Student: The target is a bacterial HopJ type III effector protein, with this sequence: MSFTSLDDLKRALEQDPGHIDFADVIALVDAQFSFTATAFANGELQNAAGQNNGSCKLLALGQYLALDKDQTLALFGHYYRDEVLGNPDGSDHGNIRNFMRTGHAGVAFAQFPLLAKA

The binder is a nanobody that starts as: QVQLQESGGGLVQPGGSLRLSCAASGYTSSNYQMNWVRQAPGEGREWVSGIVVRDGEIYYADSVKGRFTIARDNVKNTLYLLMDSLKSDDTAVYYCAREDEYAIDMSDIDYWGQGTQVTVSS

The two are predicted to dock like this:
């Protein structure tokens, strides 16, 4: 499902969160924001600036849009829906799994990585 | 299919320098990040440095900033890591790794080399 605006994404999160594609969310972020890679904490997981840029973008988007924990997880698409939920005892996708545990309270950016374009 | 081959590892004294190379072949996409990742004995893997191929943006782990330099030769499709001021805790196997531009976690890196050993010892 592709998005032309942040409002399109918000509607999809309300109406059909199970069909959001990760690549389409990333494309929306890149279209709507300037991204500056930054270090960020996610629970006990530490991410260096330039490491795990997909998680950096989507966790920041969740904060920017004031999404709740489940809405933010839905942004990760099949990585969350299929790979994490389908393997709940796994150790892959550490940023998704840590966010499931600590939510937004566990996420801290050294500086906020998204700046809205004019 | 992407194939990655590291070279240039070896034994070096503290304070010394070493240059690692990673030859890449079988490339099919222009939107990816090349990385150096290291693993010391008995440790987990540690991300060291990355370069975004499309725009040339470069990133370093805090532990190596000011001492290591990442570079890429676009013509030869070769990634380099110049390591200066080496310390004993830089001893590790160094891997060249490719990820889609927007990886979520190191478990999402889709291509790894075989690794090259760097040993910093007096």
């Amino acid at each position: 499902m592709s998005f032309t605006s942040l409002d399109d994404l918000k509607r999809a999160l309300e109406q059909d969160p199970g069909h959001i594609d990760f690549a389409d969310v990333i494309a929306l972020v890149d279209a709507q924001f300037s991204f500056t890679a930054t270090a960020f904490a996610n629970g006990e997981l530490q991410n260096a600036a330039g490491q795990n840029n997909g998680s950096c973008k989507l966790l920041a988007l969740g904060q920017y849009l004031a999404l709740d924990k489940d809405q933010t997880l839905a942004l990760f698409g099949h990585y969350y829906r299929d790979e994490v939920l389908g393997n709940p005892d796994g150790s892959d996708h550490g940023n998704i799994r840590n966010f499931m545990r600590t939510g937004h309270a566990g996420v801290a950016f050294a500086q906020f990585p998204l700046l809205a374009k004019a | 299919q992407v194939q990655l081959q590291e070279s240039g590892g070896g034994l070096v004294q503290p304070g010394g320098s070493l240059r690692l190379s990673c030859a890449a072949s079988g490339y099919t996409s222009s939107n990816y990040q090349m990385n150096w990742v290291r693993q010391a004995p008995g440790e987990g893997r540690e991300w060291v440095s990355g370069i975004v191929v499309r725009d040339g943006e470069i990133y370093y782990a805090d532990s190596v900033k000011g001492r290591f330099t990442i570079a890429r030769d676009n013509v030869k499709n070769t990634l380099y890591l110049l390591m200066d001021s080496l310390k004993s805790d830089d001893t590790a196997v160094y891997y060249c790794a490719r990820e889609d531009e927007y990886a979520i976690d190191m478990s999402d890196i889709d291509y790894w080399g075989q690794g090259t050993q760097v040993t910093v010892s007096s």

Where do they meet?

Tutor: The structures and outcomes here are computed rather than measured, with each effect judged by comparing predicted interfaces. Numbering runs sequentially along each chain, not by an antibody scheme.

The site combines helices and loops. In the binder's CDR3 loop, Ile104 sits among the target's Phe22, Phe76, Tyr79 and Ile96, while Ala103 forms backbone hydrogen bonds with target Asn53 and Gly54. The binder's Gln33, Trp47 and Tyr59 meet the target stretch from Ala48 to Asn53. Each candidate is compared with the parent sequence, meaning the best design so far.

Student: What does isoleucine 104 to tryptophan do in CDR3?

Tutor: Predicted affinity falls sharply. Isoleucine fits against that hydrophobic cluster while its backbone hydrogen-bonds to target Ser55 and Asn95. With tryptophan, no reliable binding arrangement emerges, perhaps because the double ring is too large for the space.

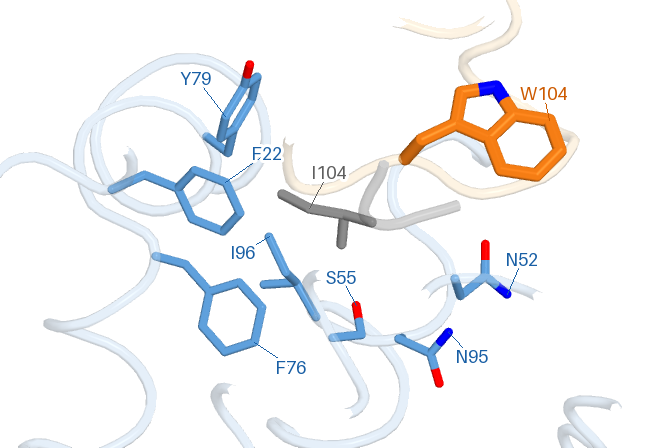
Isoleucine 104 to tryptophan, with the old side chain gray, the new one orange, and target residues including Phe22, Phe76 and Tyr79 blue. These views use one predicted model apiece and draw its polar contacts as dashes; the text follows the consensus of the predictions, so the two can differ.

Student: And tyrosine 59 to methionine, in CDR2?

Tutor: The modelled interface deteriorates badly. Tyrosine rests against target Ala37, Ala49 and Gly50, whereas the methionine candidate cannot be placed with confidence. Such small residues may offer a shallow surface that suits a flat ring better than a flexible chain.

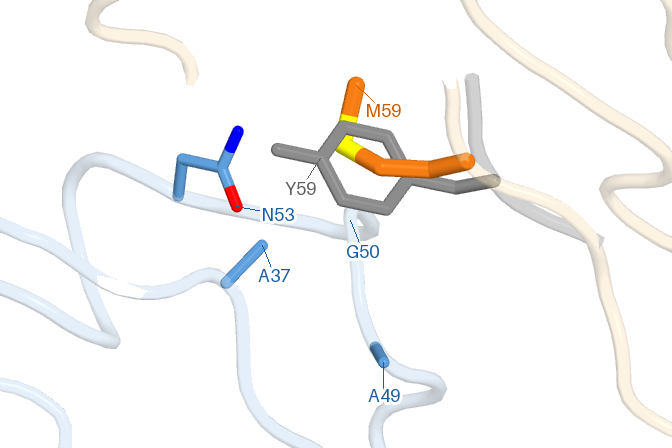
Tyrosine 59 to methionine, beside target Ala37, Ala49 and Gly50.

Student: What about isoleucine 109 to valine, in CDR3?

Tutor: It comes out behind in the prediction. Ile109 has no consistent contact with the target, yet valine leaves the complex uncertain. The contacts do not explain this result.

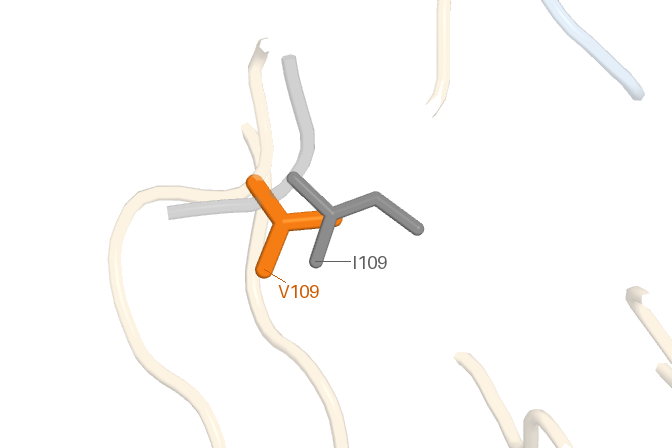
Isoleucine 109 to valine, with no target residue near enough to show.

Student: How does aspartate 105 to glutamine fare in the same loop?

Tutor: Predicted affinity falls a long way. Aspartate lies against target His93 and hydrogen-bonds to the backbone of Gly94, while its own backbone bonds to target Asn52. Glutamine, longer and neutral, gives no dependable model, so reach or charge may matter here.

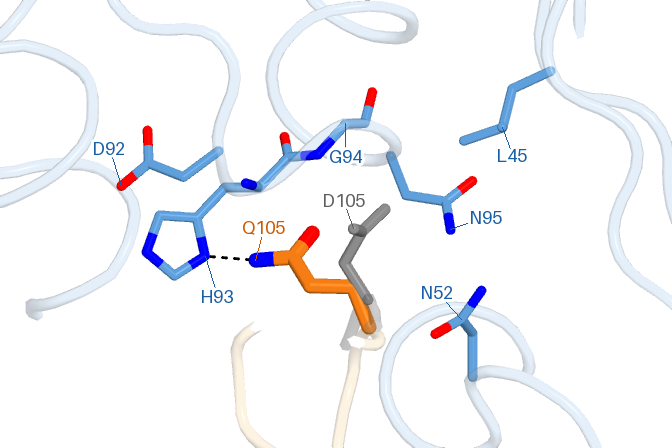
Aspartate 105 to glutamine, near target Asn52, His93 and Gly94.

Student: In CDR1, what follows from glutamine 33 to threonine?

Tutor: That candidate comes out far behind in the prediction. Glutamine hydrogen-bonds to target Asn53 and the backbone of Gly50. With threonine the binder's placement is unresolved; its shorter side chain probably cannot reach those partners.

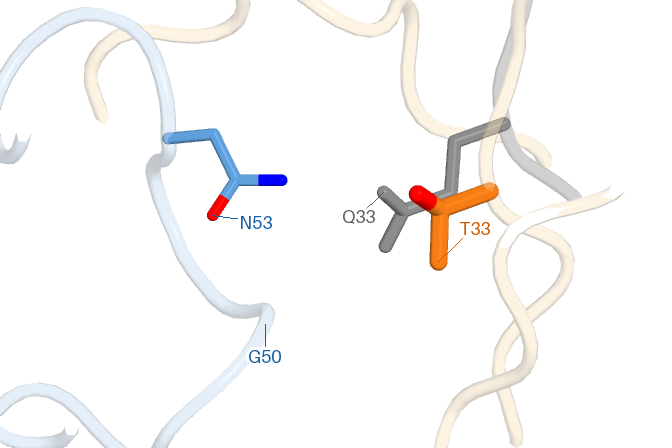
Glutamine 33 to threonine, with target Gly50 and Asn53.

Student: Back in CDR3, what about tyrosine 102 to aspartate?

Tutor: The modelled interface improves greatly, and this becomes the parent sequence. Tyrosine leans on target Phe22, Ile26 and Lys57. Aspartate instead sits against Asn53 and Lys57, forming a salt bridge with the lysine. That polar pairing seems to outweigh both the lost hydrophobic contact and the like charge of target Asp30 nearby.

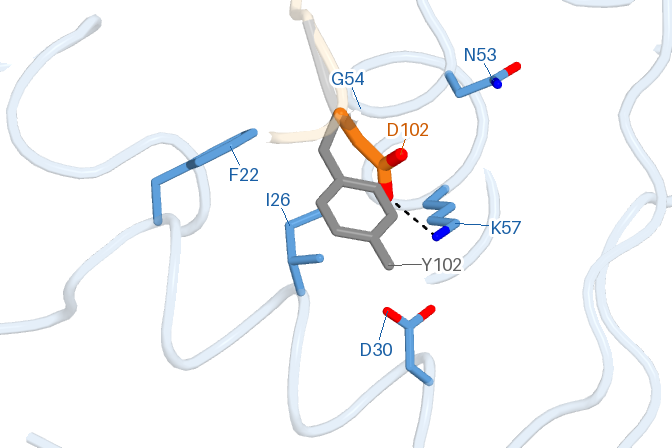
Tyrosine 102 to aspartate, among target Phe22, Ile26, Asp30, Asn53 and Lys57.

Student: What happens with aspartate 105 to leucine?

Tutor: Predicted affinity falls steeply. In this parent sequence, Asp105 touches target His93 and hydrogen-bonds to the backbones of His93 and Gly94. Leucine has a similar branched shape but no polar side-chain atoms, which may be why no convincing complex appears.

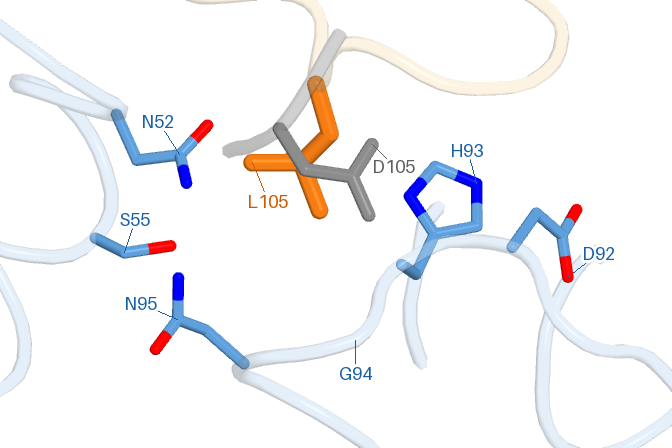
Aspartate 105 to leucine, beside target Asp92, His93 and Gly94.

Student: And tyrosine 59 to serine?

Tutor: The modelled interface deteriorates greatly. Serine loses target Ala37 and only grazes Ala49 and Gly50, suggesting that a hydroxyl cannot stand in for the ring. Elsewhere, the binder's Asp102 loses its packing against target Asn53 and Lys57.

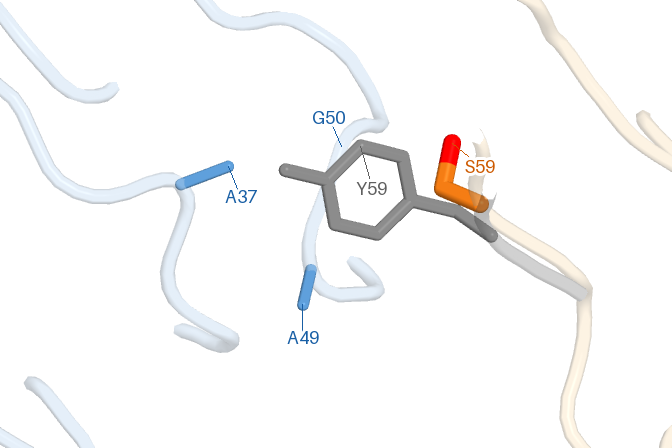
Tyrosine 59 to serine, facing target Ala37, Ala49 and Gly50.

Student: How does isoleucine 104 to leucine compare?

Tutor: It comes out behind in the prediction. Leucine keeps the backbone hydrogen bonds and the contacts with target Phe22, Phe76 and Tyr79, and adds packing against Gly54 and Ser55, but loses Ile96. The two side chains are equal in size, so the position of the branch probably matters.

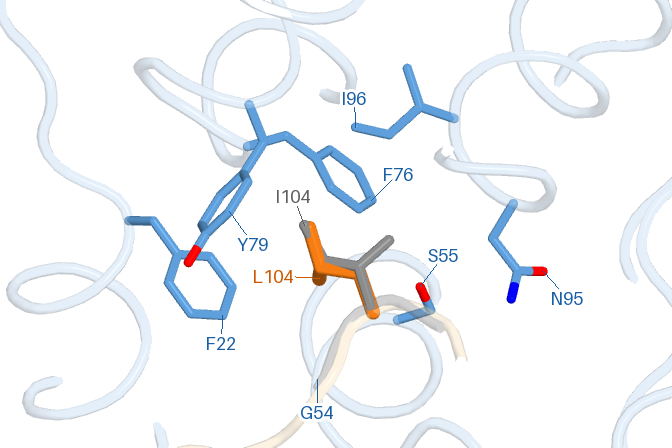
Isoleucine 104 to leucine, among target Phe22, Phe76, Tyr79 and Ile96.

Student: What does aspartate 105 to histidine give?

Tutor: A large fall in predicted affinity, with no trustworthy placement of the binder. Histidine can form hydrogen bonds, but its ring may not fit where aspartate meets the backbone of target His93 and Gly94.

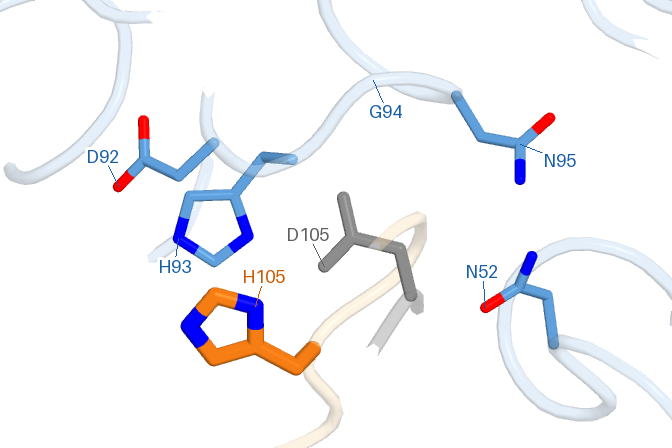
Aspartate 105 to histidine, near target His93, Gly94 and Asn95.

Student: And aspartate 105 to arginine?

Tutor: This candidate lands far behind in the prediction, its binding geometry unsettled. Arginine is long, positive and a hydrogen-bond donor, probably a poor match for a stretch of target backbone that accommodates a short, negative acceptor.

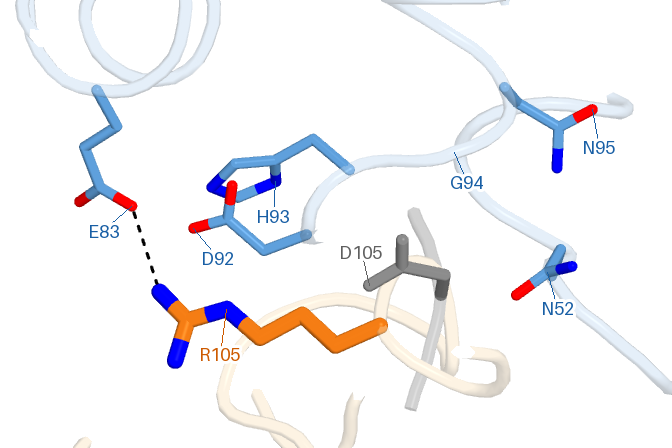
Aspartate 105 to arginine, with target Glu83, Asp92, His93 and Gly94.

Student: What about tyrosine 59 to histidine?

Tutor: Predicted affinity is about unchanged, so the parent sequence keeps tyrosine. Histidine still covers target Ala49 and Gly50, though not Ala37, which supports the idea that a flat ring suits this surface. Elsewhere, binder Ile104 gains contact with target Gly54 and Ser55, while binder Asp102 loses packing and binder Asp108 loses its hydrogen bond to target His93.

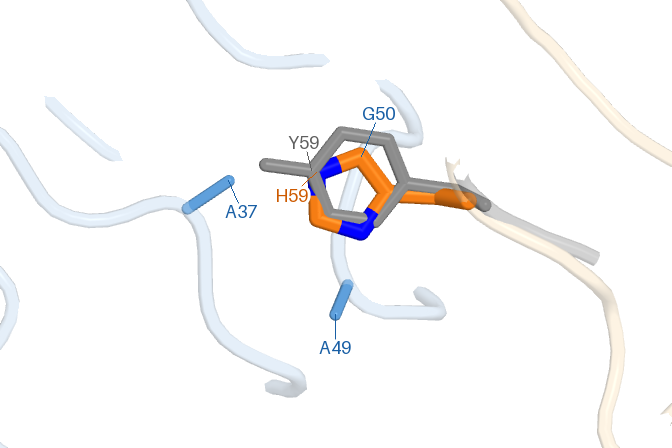
Tyrosine 59 to histidine, next to target Ala37, Ala49 and Gly50.

Student: How does isoleucine 104 to tyrosine turn out?

Tutor: The modelled interface deteriorates severely. Isoleucine's fit against the target's hydrophobic cluster gives way to an uncertain complex. As with tryptophan, a bulky aromatic side chain seems more than the pocket can hold.

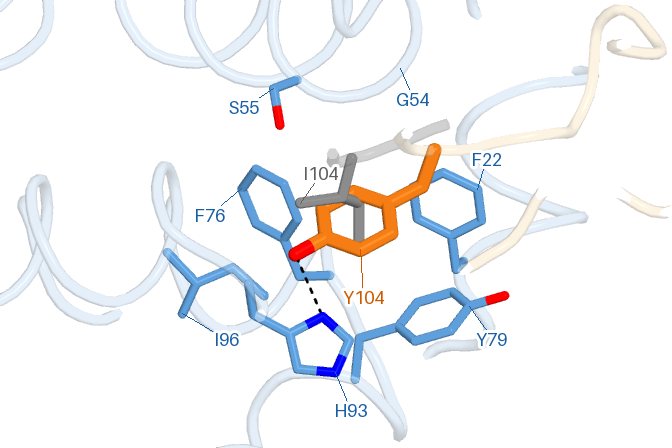
Isoleucine 104 to tyrosine, amid target Phe22, Phe76, Tyr79 and Ile96.

Student: And tyrosine 59 to leucine?

Tutor: Predicted affinity falls heavily, and no reliable arrangement replaces tyrosine's contact with target Ala37, Ala49 and Gly50. Taken with methionine and histidine, this suggests that flatness counts for more here than hydrophobicity.

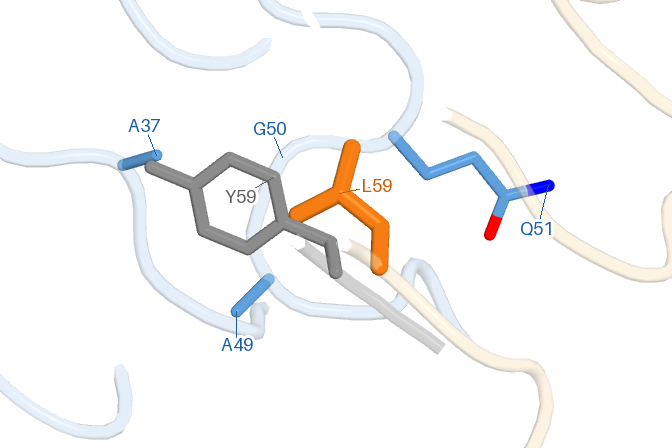
Tyrosine 59 to leucine, by target Ala37, Ala49, Gly50 and Gln51.

Student: What is the effect of aspartate 102 to phenylalanine?

Tutor: It comes out far behind in the prediction. Phenylalanine touches target Phe22 and Ile26, as the original tyrosine does, but gives up Asn53 and the salt bridge to Lys57. Hydrophobic contact apparently cannot replace a polar bond to that lysine.

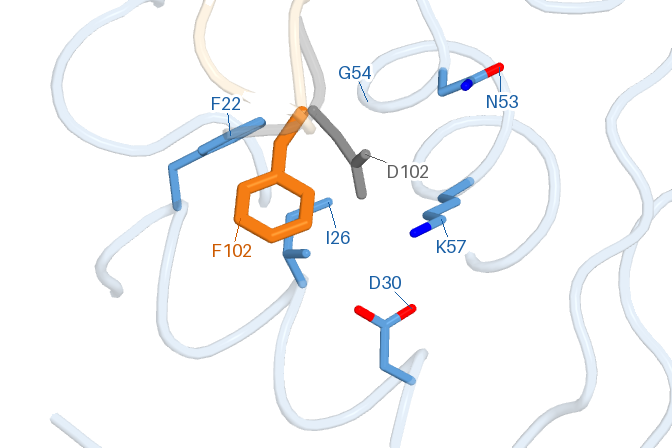
Aspartate 102 to phenylalanine, near target Phe22, Ile26 and Lys57.

Student: What about serine 107 to leucine, also in CDR3?

Tutor: The modelled interface deteriorates sharply. Serine only brushes target Asp92 and His93 in this parent sequence, and leucine makes no lasting contact. So small a loss does not account for so large an effect.

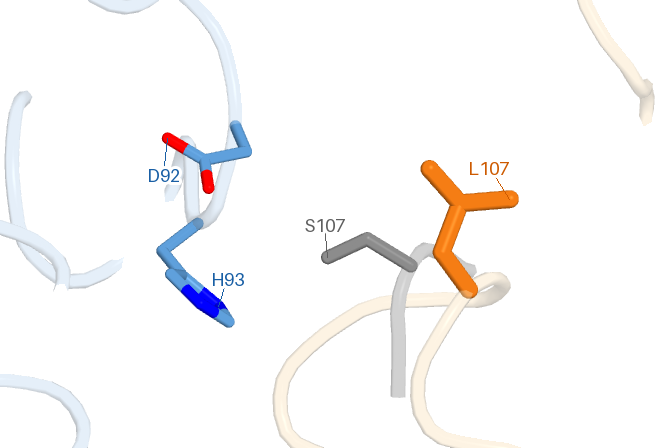
Serine 107 to leucine, with target Asp92 and His93.

Student: How does aspartate 102 to asparagine fare?

Tutor: Predicted affinity rises, making this the parent sequence. Asparagine trades the salt bridge for a hydrogen bond to target Lys57 and rests against Ile26. Being neutral, it plausibly avoids repulsion from target Asp30 while still engaging the lysine. Binder Ile104 also gains contact with target Gly54 and Ser55, and binder Asp105 regains its backbone bond to target Asn52, although binder Asp108 loses its bond to target His93.

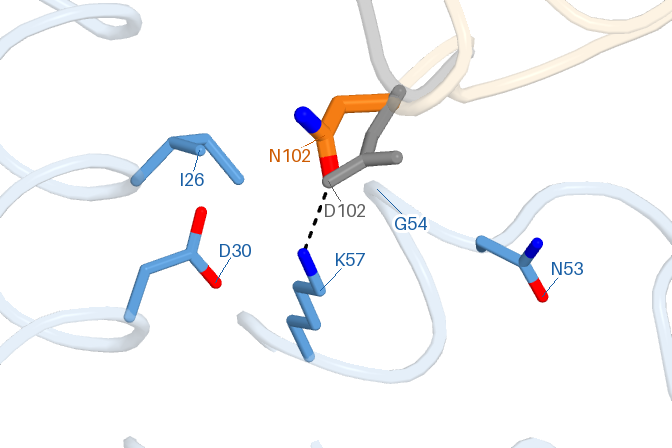
Aspartate 102 to asparagine, beside target Ile26, Asp30 and Lys57.

Student: And aspartate 105 to proline?

Tutor: That candidate comes out far behind in the prediction, without a credible complex. Proline lacks both a backbone amide hydrogen and a polar side chain, so it probably cannot preserve aspartate's bonds to target Asn52 and Gly94. It may also distort the loop.

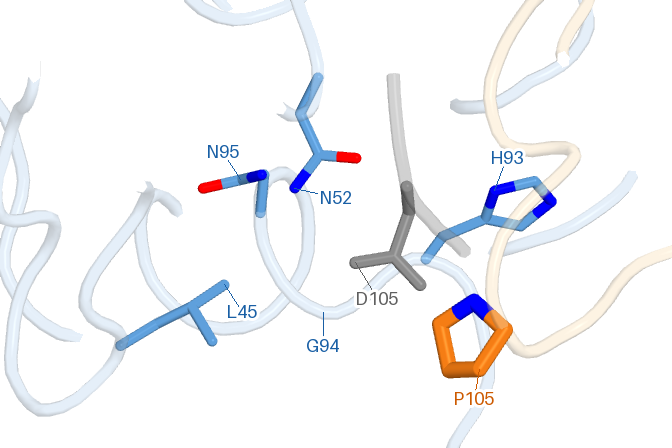
Aspartate 105 to proline, overlaid on the parent sequence's pose near target Asn52, His93 and Gly94.

Student: Which design is best overall?

Tutor: The one whose only net edit is tyrosine 102 to asparagine, reached by way of aspartate. Its predicted affinity is far above the starting design's, and its interface is modelled with confidence. Its sequence is: QVQLQESGGGLVQPGGSLRLSCAASGYTSSNYQMNWVRQAPGEGREWVSGIVVRDGEIYYADSVKGRFTIARDNVKNTLYLLMDSLKSDDTAVYYCAREDENAIDMSDIDYWGQGTQVTVSS

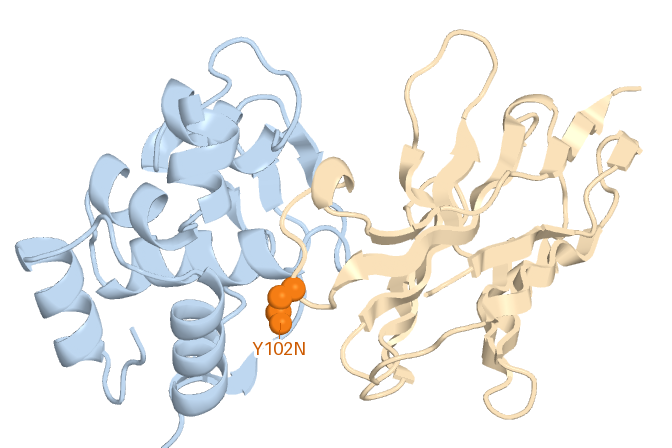
The whole final complex, with the target pale blue, the binder pale orange and the edited side chain, Asn102, as orange spheres.

Student: So what does this target want from a binder?

Tutor: The predictions favor a compact, closely fitted CDR3. At binder position 102, they prefer a small polar partner for target Lys57 over an aromatic ring, ideally a neutral one, probably because target Asp30 is close. Position 104 does best with isoleucine in the hydrophobic pocket; leucine fares worse and large aromatics far worse. At 105, aspartate bonds to the target backbone at Gly94, and none of the replacements tried comes close.

Outside CDR3, the predictions favor a flat ring at 59, tyrosine or histidine, over target Ala49 and Gly50, and glutamine's long polar reach at 33. The binder's Trp47 and Ala103 also carry the interface, though no edit tests them. The models argue against non-aromatic side chains at 59, threonine at 33, leucine at 107 and valine at 109, so even positions with little target contact call for care.